# A helical minibinder against a DUF1330 protein

The target is a DUF1330 domain-containing protein from a Chloroflexota bacterium. Its site spans a helical stretch, a strand and an adjoining loop. The binder has 83 residues and two main helices. Every structure and binding outcome here is computed, not measured.

Target sequence: MPGYVIVNYNVNDLEAYQKYPPAVGPTIAQYGGKVLVADREVKHVEGSPKQVIVIIEFESEEAAQQWYNSPEYTAVKGLRTSATEGWLAIAKGFVMPKG

Starting binder: HRHLSEEERREIDEAEELLEELMRAFSEIFEALLREVKRREEEAGGDEEKRKEVKEKRRILKRIFNAFEDIYFYLLNLINEAR

Structure prediction before any mutation:
Amino acid sequence: MPGYVIVNYNVNDLEAYQKYPPAVGPTIAQYGGKVLVADREVKHVEGSPKQVIVIIEFESEEAAQQWYNSPEYTAVKGLRTSATEGWLAIAKGFVMPKG
Amino acid sequence: HRHLSEEERREIDEAEELLEELMRAFSEIFEALLREVKRREEEAGGDEEKRKEVKEKRRILKRIFNAFEDIYFYLLNLINEAR
Repeated sequence: MPGYVIVNYNVNDLEAYQKYPPAVGPTIAQYGGKVLVADREVKHVEGSPKQVIVIIEFESEEAAQQWYNSPEYTAVKGLRTSATEGWLAIAKGFVMPKG
Repeated sequence: HRHLSEEERREIDEAEELLEELMRAFSEIFEALLREVKRREEEAGGDEEKRKEVKEKRRILKRIFNAFEDIYFYLLNLINEAR
């Protein structure tokens, strides 16, 4: 069952933030993550979504957790957390019931 | 997964290295352009016309950054799928 990292945030400091995507990309690739969504001008339809939504698919929830807690991601995580306001969550995939 | 020849694996690794080099170069250029926009913003002070110019340049740079990052992650995903 896949695991998903879901991130929604506003970028408060673009100059500091701009180094994060190229820094995080290799860590995602290293842990088998696949970026399904990286929308930096999210369309506001209902509620108050923040500017950026990223969704990353991993082989499992455990694999997503491994990436998040990895030394490689931990080394670059501050580039995002210091420059943005928002949240990150890990969710498990849904398997459609048959019948 | 994955029955890649040794040569195919090498080519995919080289593509990833080139992509990373491209991103580092873009980041350096983008950082320099942001510093220039910030400098012009400070020089504009209360000059309304200059402030409008700087605001438009910042908006354009943000759109360029977003487009390039979309391309980066798309290519990274293709590289990962090839593995």

All substitutions are in the binder. Each mutant is made from, and compared with, the parent, meaning the best design so far.

## Along the target's helical stretch

Problem. Does Glu20→Thr/Asp70→Leu change the predicted affinity?

Solution. Yes, it rises greatly, and this mutant becomes the parent. The starting binder cannot be placed with confidence, but now Thr20 on its first helix rests on target Pro22 and Pro26, and Leu70 on its second grazes target Ala38. Removing charges from these nonpolar surroundings plausibly helps, though neither substitution is tested alone.

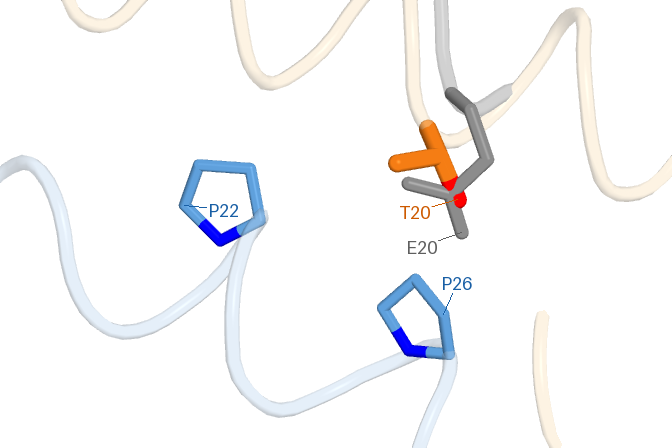
Glu20→Thr beside target Pro22 and Pro26, with the old side chain gray, the new one orange and target residues blue. Here and below, any dashes link polar atoms that lie close in one sampled model; the text goes by what most predictions agree on, which may be fewer bonds.

Problem. Does Glu31→Ser/Lys62→Glu impair predicted binding?

Solution. No, it improves it, and both substitutions are kept. Ser31 still lies against target Gln18 but gives up glutamate's hydrogen bond to it and salt bridge to target Lys19. Glu62 packs against target Leu14, which lysine only brushed. That closer fit may outweigh the lost polar bonds.

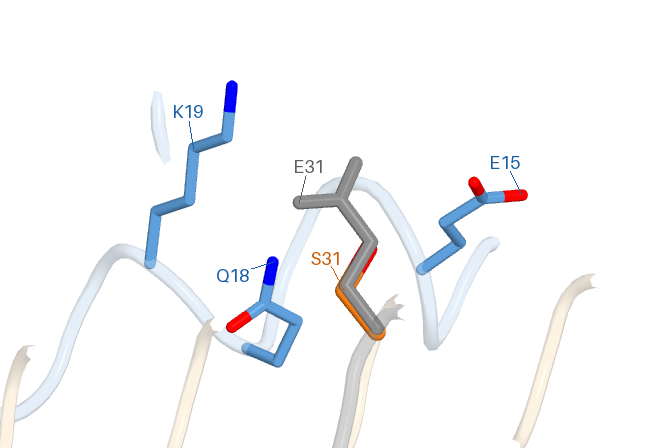
Glu31→Ser with target Glu15, Gln18 and Lys19.

Problem. True or false: with Leu34→Tyr/Asn77→Glu, the binder is expected to bind less well than the parent.

Solution. True, by a large margin. Tyr34 covers target Leu14 and Glu15 as leucine did. On the strand, Glu77 still touches target Lys34 but loses asparagine's packing and backbone hydrogen bond with target Val35. Binder Phe73 and Glu81 also lose strand contacts, suggesting that this end loosens.

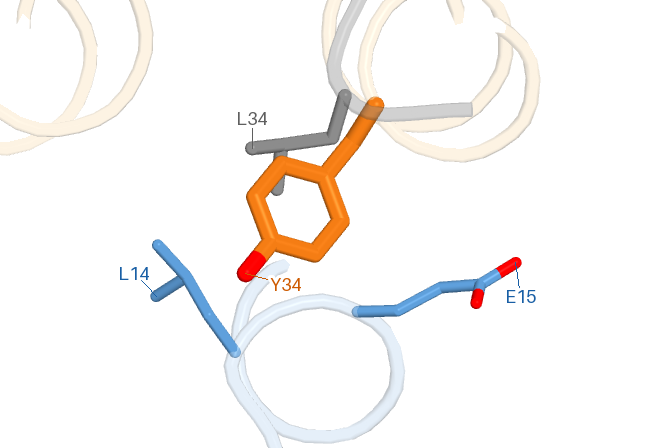
Leu34→Tyr with target Leu14 and Glu15.

## The strand and the helical face

Problem. Tag the predicted binding of Met23→Ile/Asn77→Asp as better, worse or a tie.

Solution. Far worse, with no reliable placement. In the parent, Met23 lies across target Pro21 and Pro22, where branched isoleucine may fit poorly. Aspartate resembles Asn77 in shape but cannot donate a hydrogen bond, which could matter at the backbone of target Val35.

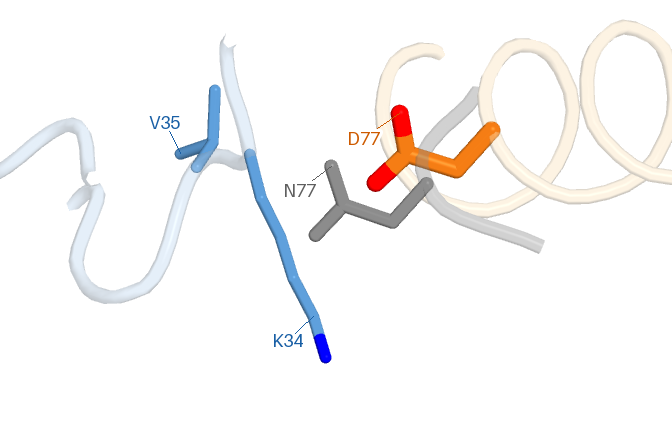
Asn77→Asp with target Lys34 and Val35.

Problem. State whether Glu28→Arg/Phe65→Met is predicted to be favourable or unfavourable.

Solution. Neither; it looks neutral, and the parent stays. Glu28 only skims target Gln18, and arginine finds no lasting partner. Met65 trades the ring's contacts with target Tyr17 and Pro21 for target Leu14, still touching Gln18. A flexible hydrophobic side chain apparently serves here too.

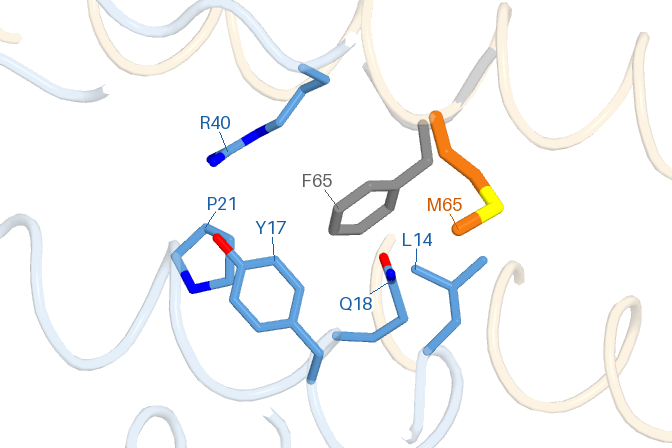
Phe65→Met with target Leu14, Tyr17, Gln18, Pro21 and Arg40.

Problem. Describe the predicted binding consequence of Phe65→Tyr/Leu70→Tyr.

Solution. Decline. Tyr65 gains a hydrogen bond to the backbone of target Gln18 but leaves target Tyr17, while Tyr70 grazes target Ala38 as leucine did. The hydroxyl at 65 may disturb a nonpolar fit, or the ring at 70 may be too bulky.

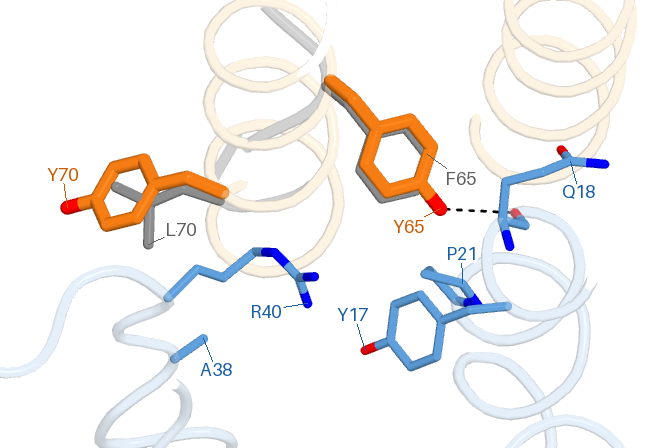
Phe65→Tyr/Leu70→Tyr with target Tyr17, Gln18, Pro21, Ala38 and Arg40.

Problem. Does Glu62→Arg/Glu81→Trp leave the predicted affinity intact?

Solution. No, it drops sharply. Arg62 still meets target Leu14, but Trp81 loses the salt bridge to target Lys34 and finds no replacement. Binder Thr20 and Tyr72 also come away from target Pro22, so the disturbance seems to spread.

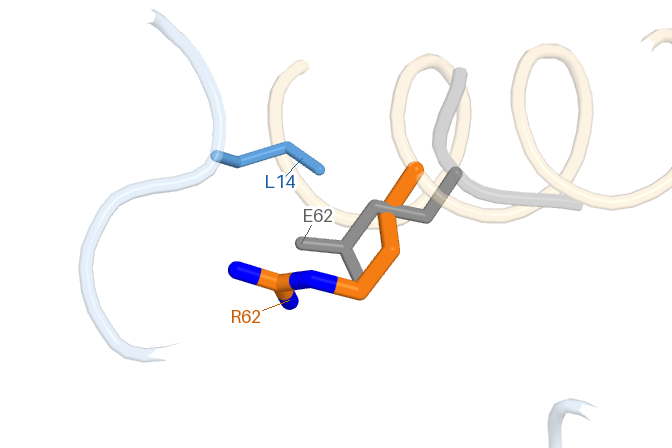
Glu62→Arg beside target Leu14.

## The proline patch and the periphery

Problem. Does Ser27→Val/Arg58→Met impair modelled binding?

Solution. No, it improves it, giving a new parent. Ser27 touched target Gln18 and hydrogen-bonded to its backbone; valine instead nestles among target Gln18, Lys19 and Pro22. Position 58 has no persistent contact either way, so broader nonpolar packing at 27 is the likelier cause, though it is not isolated. The salt bridge to target Glu15 passes from binder Arg35 to Lys38, and Glu62 leaves target Leu14.

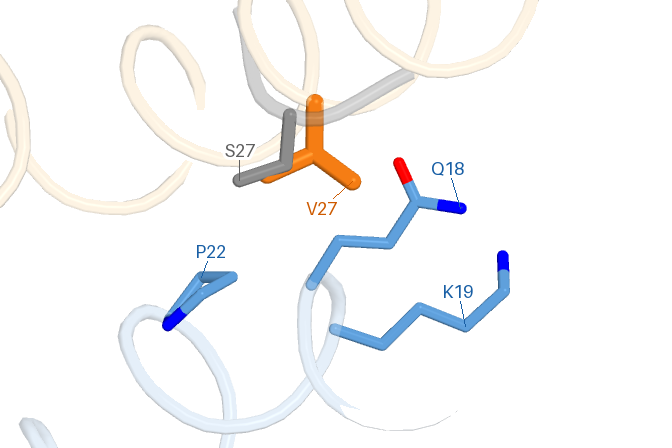
Ser27→Val with target Gln18, Lys19 and Pro22.

Problem. True or false: Glu11→Leu/Glu56→Arg is expected to weaken binding.

Solution. False; it is predicted to bind about as well, and the parent stays. Neither position engages the target before or after, which probably explains why such different chemistry is tolerated.

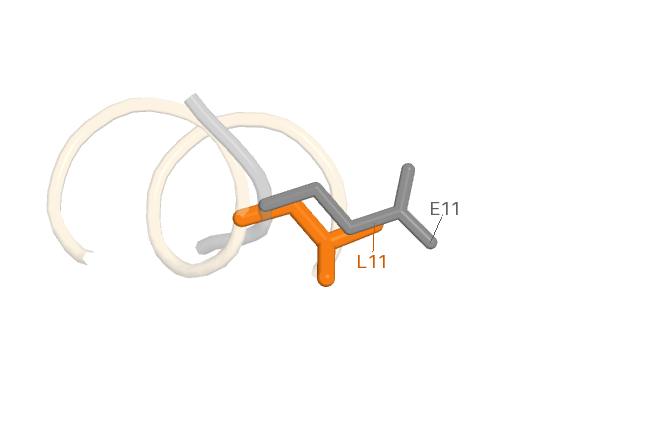
Glu11→Leu, with no target residue near enough to draw.

Problem. Is Glu36→Ala/Tyr72→Phe better, worse or a tie for predicted binding?

Solution. Worse. Position 36 stays clear of the target, while Phe72 keeps tyrosine's packing on target Pro22 and Gly25 and adds Pro21. The contacts do not explain the decline.

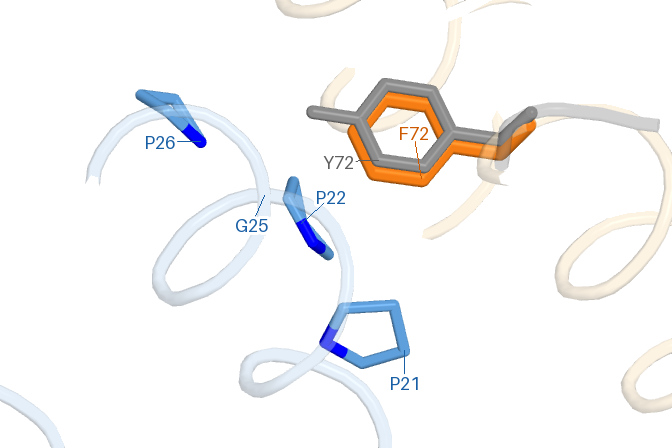
Tyr72→Phe with target Pro21, Pro22, Gly25 and Pro26.

## Strand, loop and helices

Problem. State whether Arg24→Gly/Asn77→Tyr favours predicted binding.

Solution. It is strongly unfavourable. Glycine removes the side chain that leaned on target Pro22 and may weaken the binder's helix. Tyr77 only brushes target Lys34, Val35 and Leu36, without the backbone hydrogen bond. Like glutamate and aspartate, it lacks asparagine's compact amide, which may be what the strand needs.

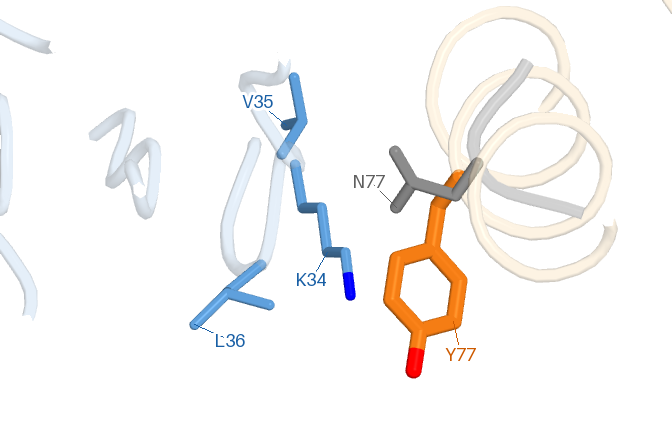
Asn77→Tyr with target Lys34, Val35 and Leu36.

Problem. What is the expected effect of Lys38→Gln/Glu69→Arg on binding?

Solution. Decline, and a steep one: the binder has no dependable position. In the parent, Lys38 pairs with target Glu15, while Glu69 hydrogen-bonds to target Tyr17, packs on Pro21 and forms a salt bridge with Arg40. Gln38 removes a charge, and Arg69 would plausibly repel target Arg40.

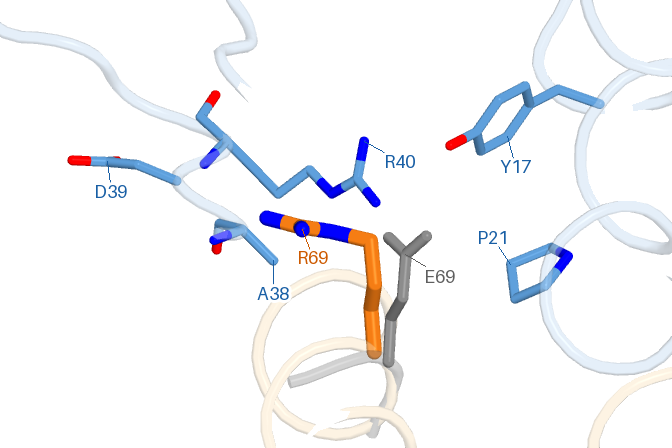
Glu69→Arg laid onto the parent's pose, with target Tyr17, Pro21, Ala38, Asp39 and Arg40.

Problem. Does Glu16→Leu/Phe30→Ser leave the computed affinity intact?

Solution. Yes, roughly, and the parent stays. Position 16 remains marginal, skimming target Ala29. Ser30 exchanges the ring's packing on target Leu14 and Gln18 for a hydrogen bond to Gln18. Binder Glu62 returns to target Leu14 and Arg35 to target Glu15, perhaps compensating.

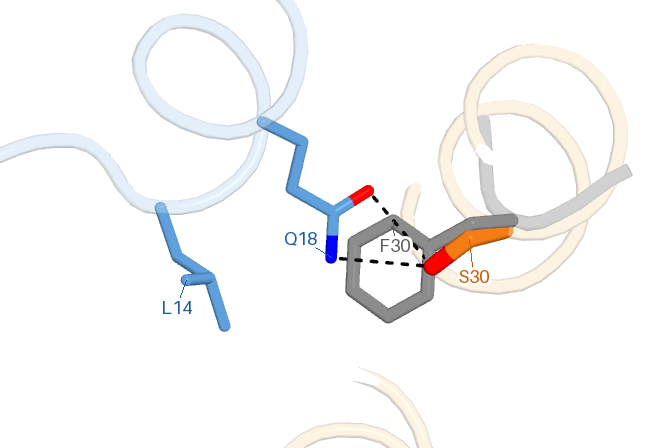
Phe30→Ser with target Leu14 and Gln18.

Problem. Does Lys38→Arg/Glu69→Gln impair predicted binding?

Solution. No, it is about level, so the parent is retained. The salt bridges to target Glu15 and Arg40 both go, as does the hydrogen bond to target Tyr17. Gln69, however, stays packed on target Pro21 and Arg40 and hydrogen-bonds to the backbone of target Ala38. A well-placed polar group may matter more here than charge.

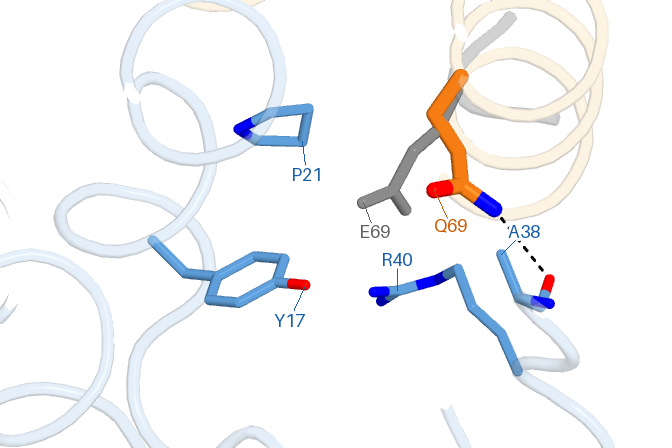
Glu69→Gln with target Tyr17, Pro21, Ala38 and Arg40.

Problem. True or false: with Phe30→Leu/Glu81→Ala, modelled binding falls below the parent's.

Solution. True. Leu30 keeps target Gln18 but loses Leu14, and Ala81 cannot form the salt bridge to target Lys34. Since serine is tolerated at 30, and the Trp81 mutant also declines, suspicion falls on the lost bridge.

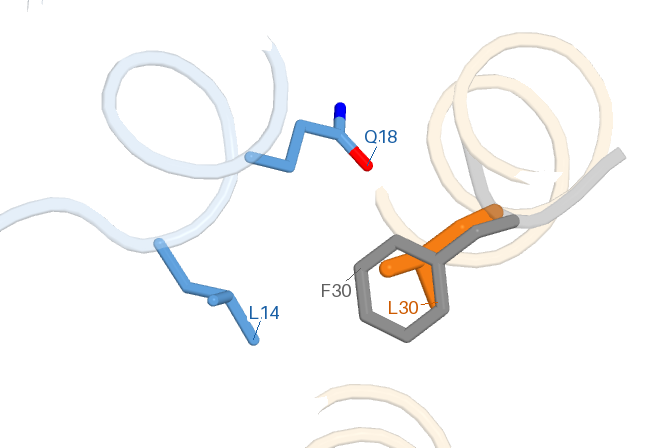
Phe30→Leu with target Leu14 and Gln18.

Problem. Tag Val27→Trp/Leu34→Lys for expected binding: better, worse or tie.

Solution. Much worse; no convincing complex emerges. Tryptophan probably overfills valine's niche among target Gln18, Lys19 and Pro22. Lysine brings a charge where leucine covered target Leu14 and Glu15. Either could be responsible.

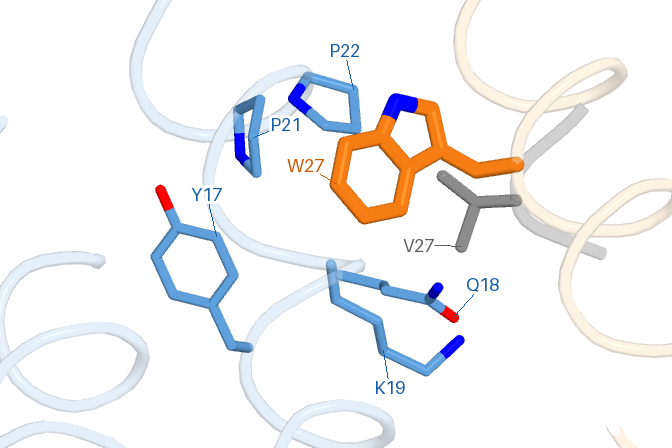
Val27→Trp with target Tyr17, Gln18, Lys19, Pro21 and Pro22.

Problem. Is Arg24→Tyr/Glu69→Met favourable or unfavourable for predicted binding?

Solution. Very unfavourable. Tyr24 still rests on target Pro22, but Met69 retains only target Pro21, losing Tyr17 and Arg40. Binder Thr20 also leaves the prolines. Unlike glutamine, methionine makes no replacement hydrogen bond, a plausible cause, although position 24 may contribute.

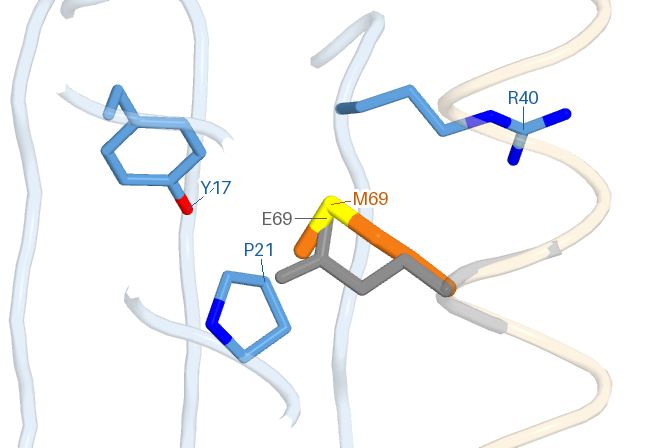
Glu69→Met with target Tyr17, Pro21 and Arg40.

## The whole interface

The best design carries Glu20→Thr/Ser27→Val/Glu31→Ser/Arg58→Met/Lys62→Glu/Asp70→Leu. It is predicted to bind far better than the start, with a confidently modelled interface.

Final binder: HRHLSEEERREIDEAEELLTELMRAFVEIFSALLREVKRREEEAGGDEEKRKEVKEKMRILERIFNAFELIYFYLLNLINEAR

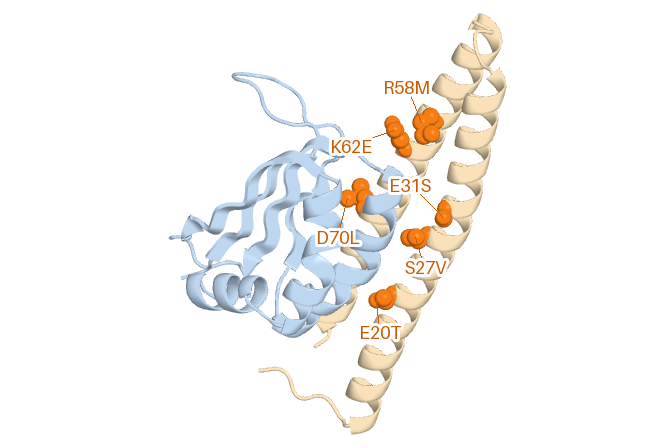
The final complex, with the target pale blue, the binder pale orange and the side chains that differ from the start as orange spheres.

Because substitutions come in pairs, preferences at single positions remain inferences. Over the target's proline-rich helical face, the predictions favour close packing: compact Thr20 and Val27 on the binder, supported by Met23, Arg24, Tyr72 and Phe73. Near target Leu14 and Gln18, they favour binder Leu34 and a hydrophobic Phe or Met at 65, while position 30 is more forgiving.

Along the strand and loop, they favour specific polar partners: binder Asn77 for the backbone of target Val35, Glu81 for target Lys34, and Glu or Gln at 69 beside target Arg40. They weigh against replacing Asn77 or Glu81, placing a positive or nonpolar side chain at 69, crowding position 27, and putting Tyr or Lys at 34.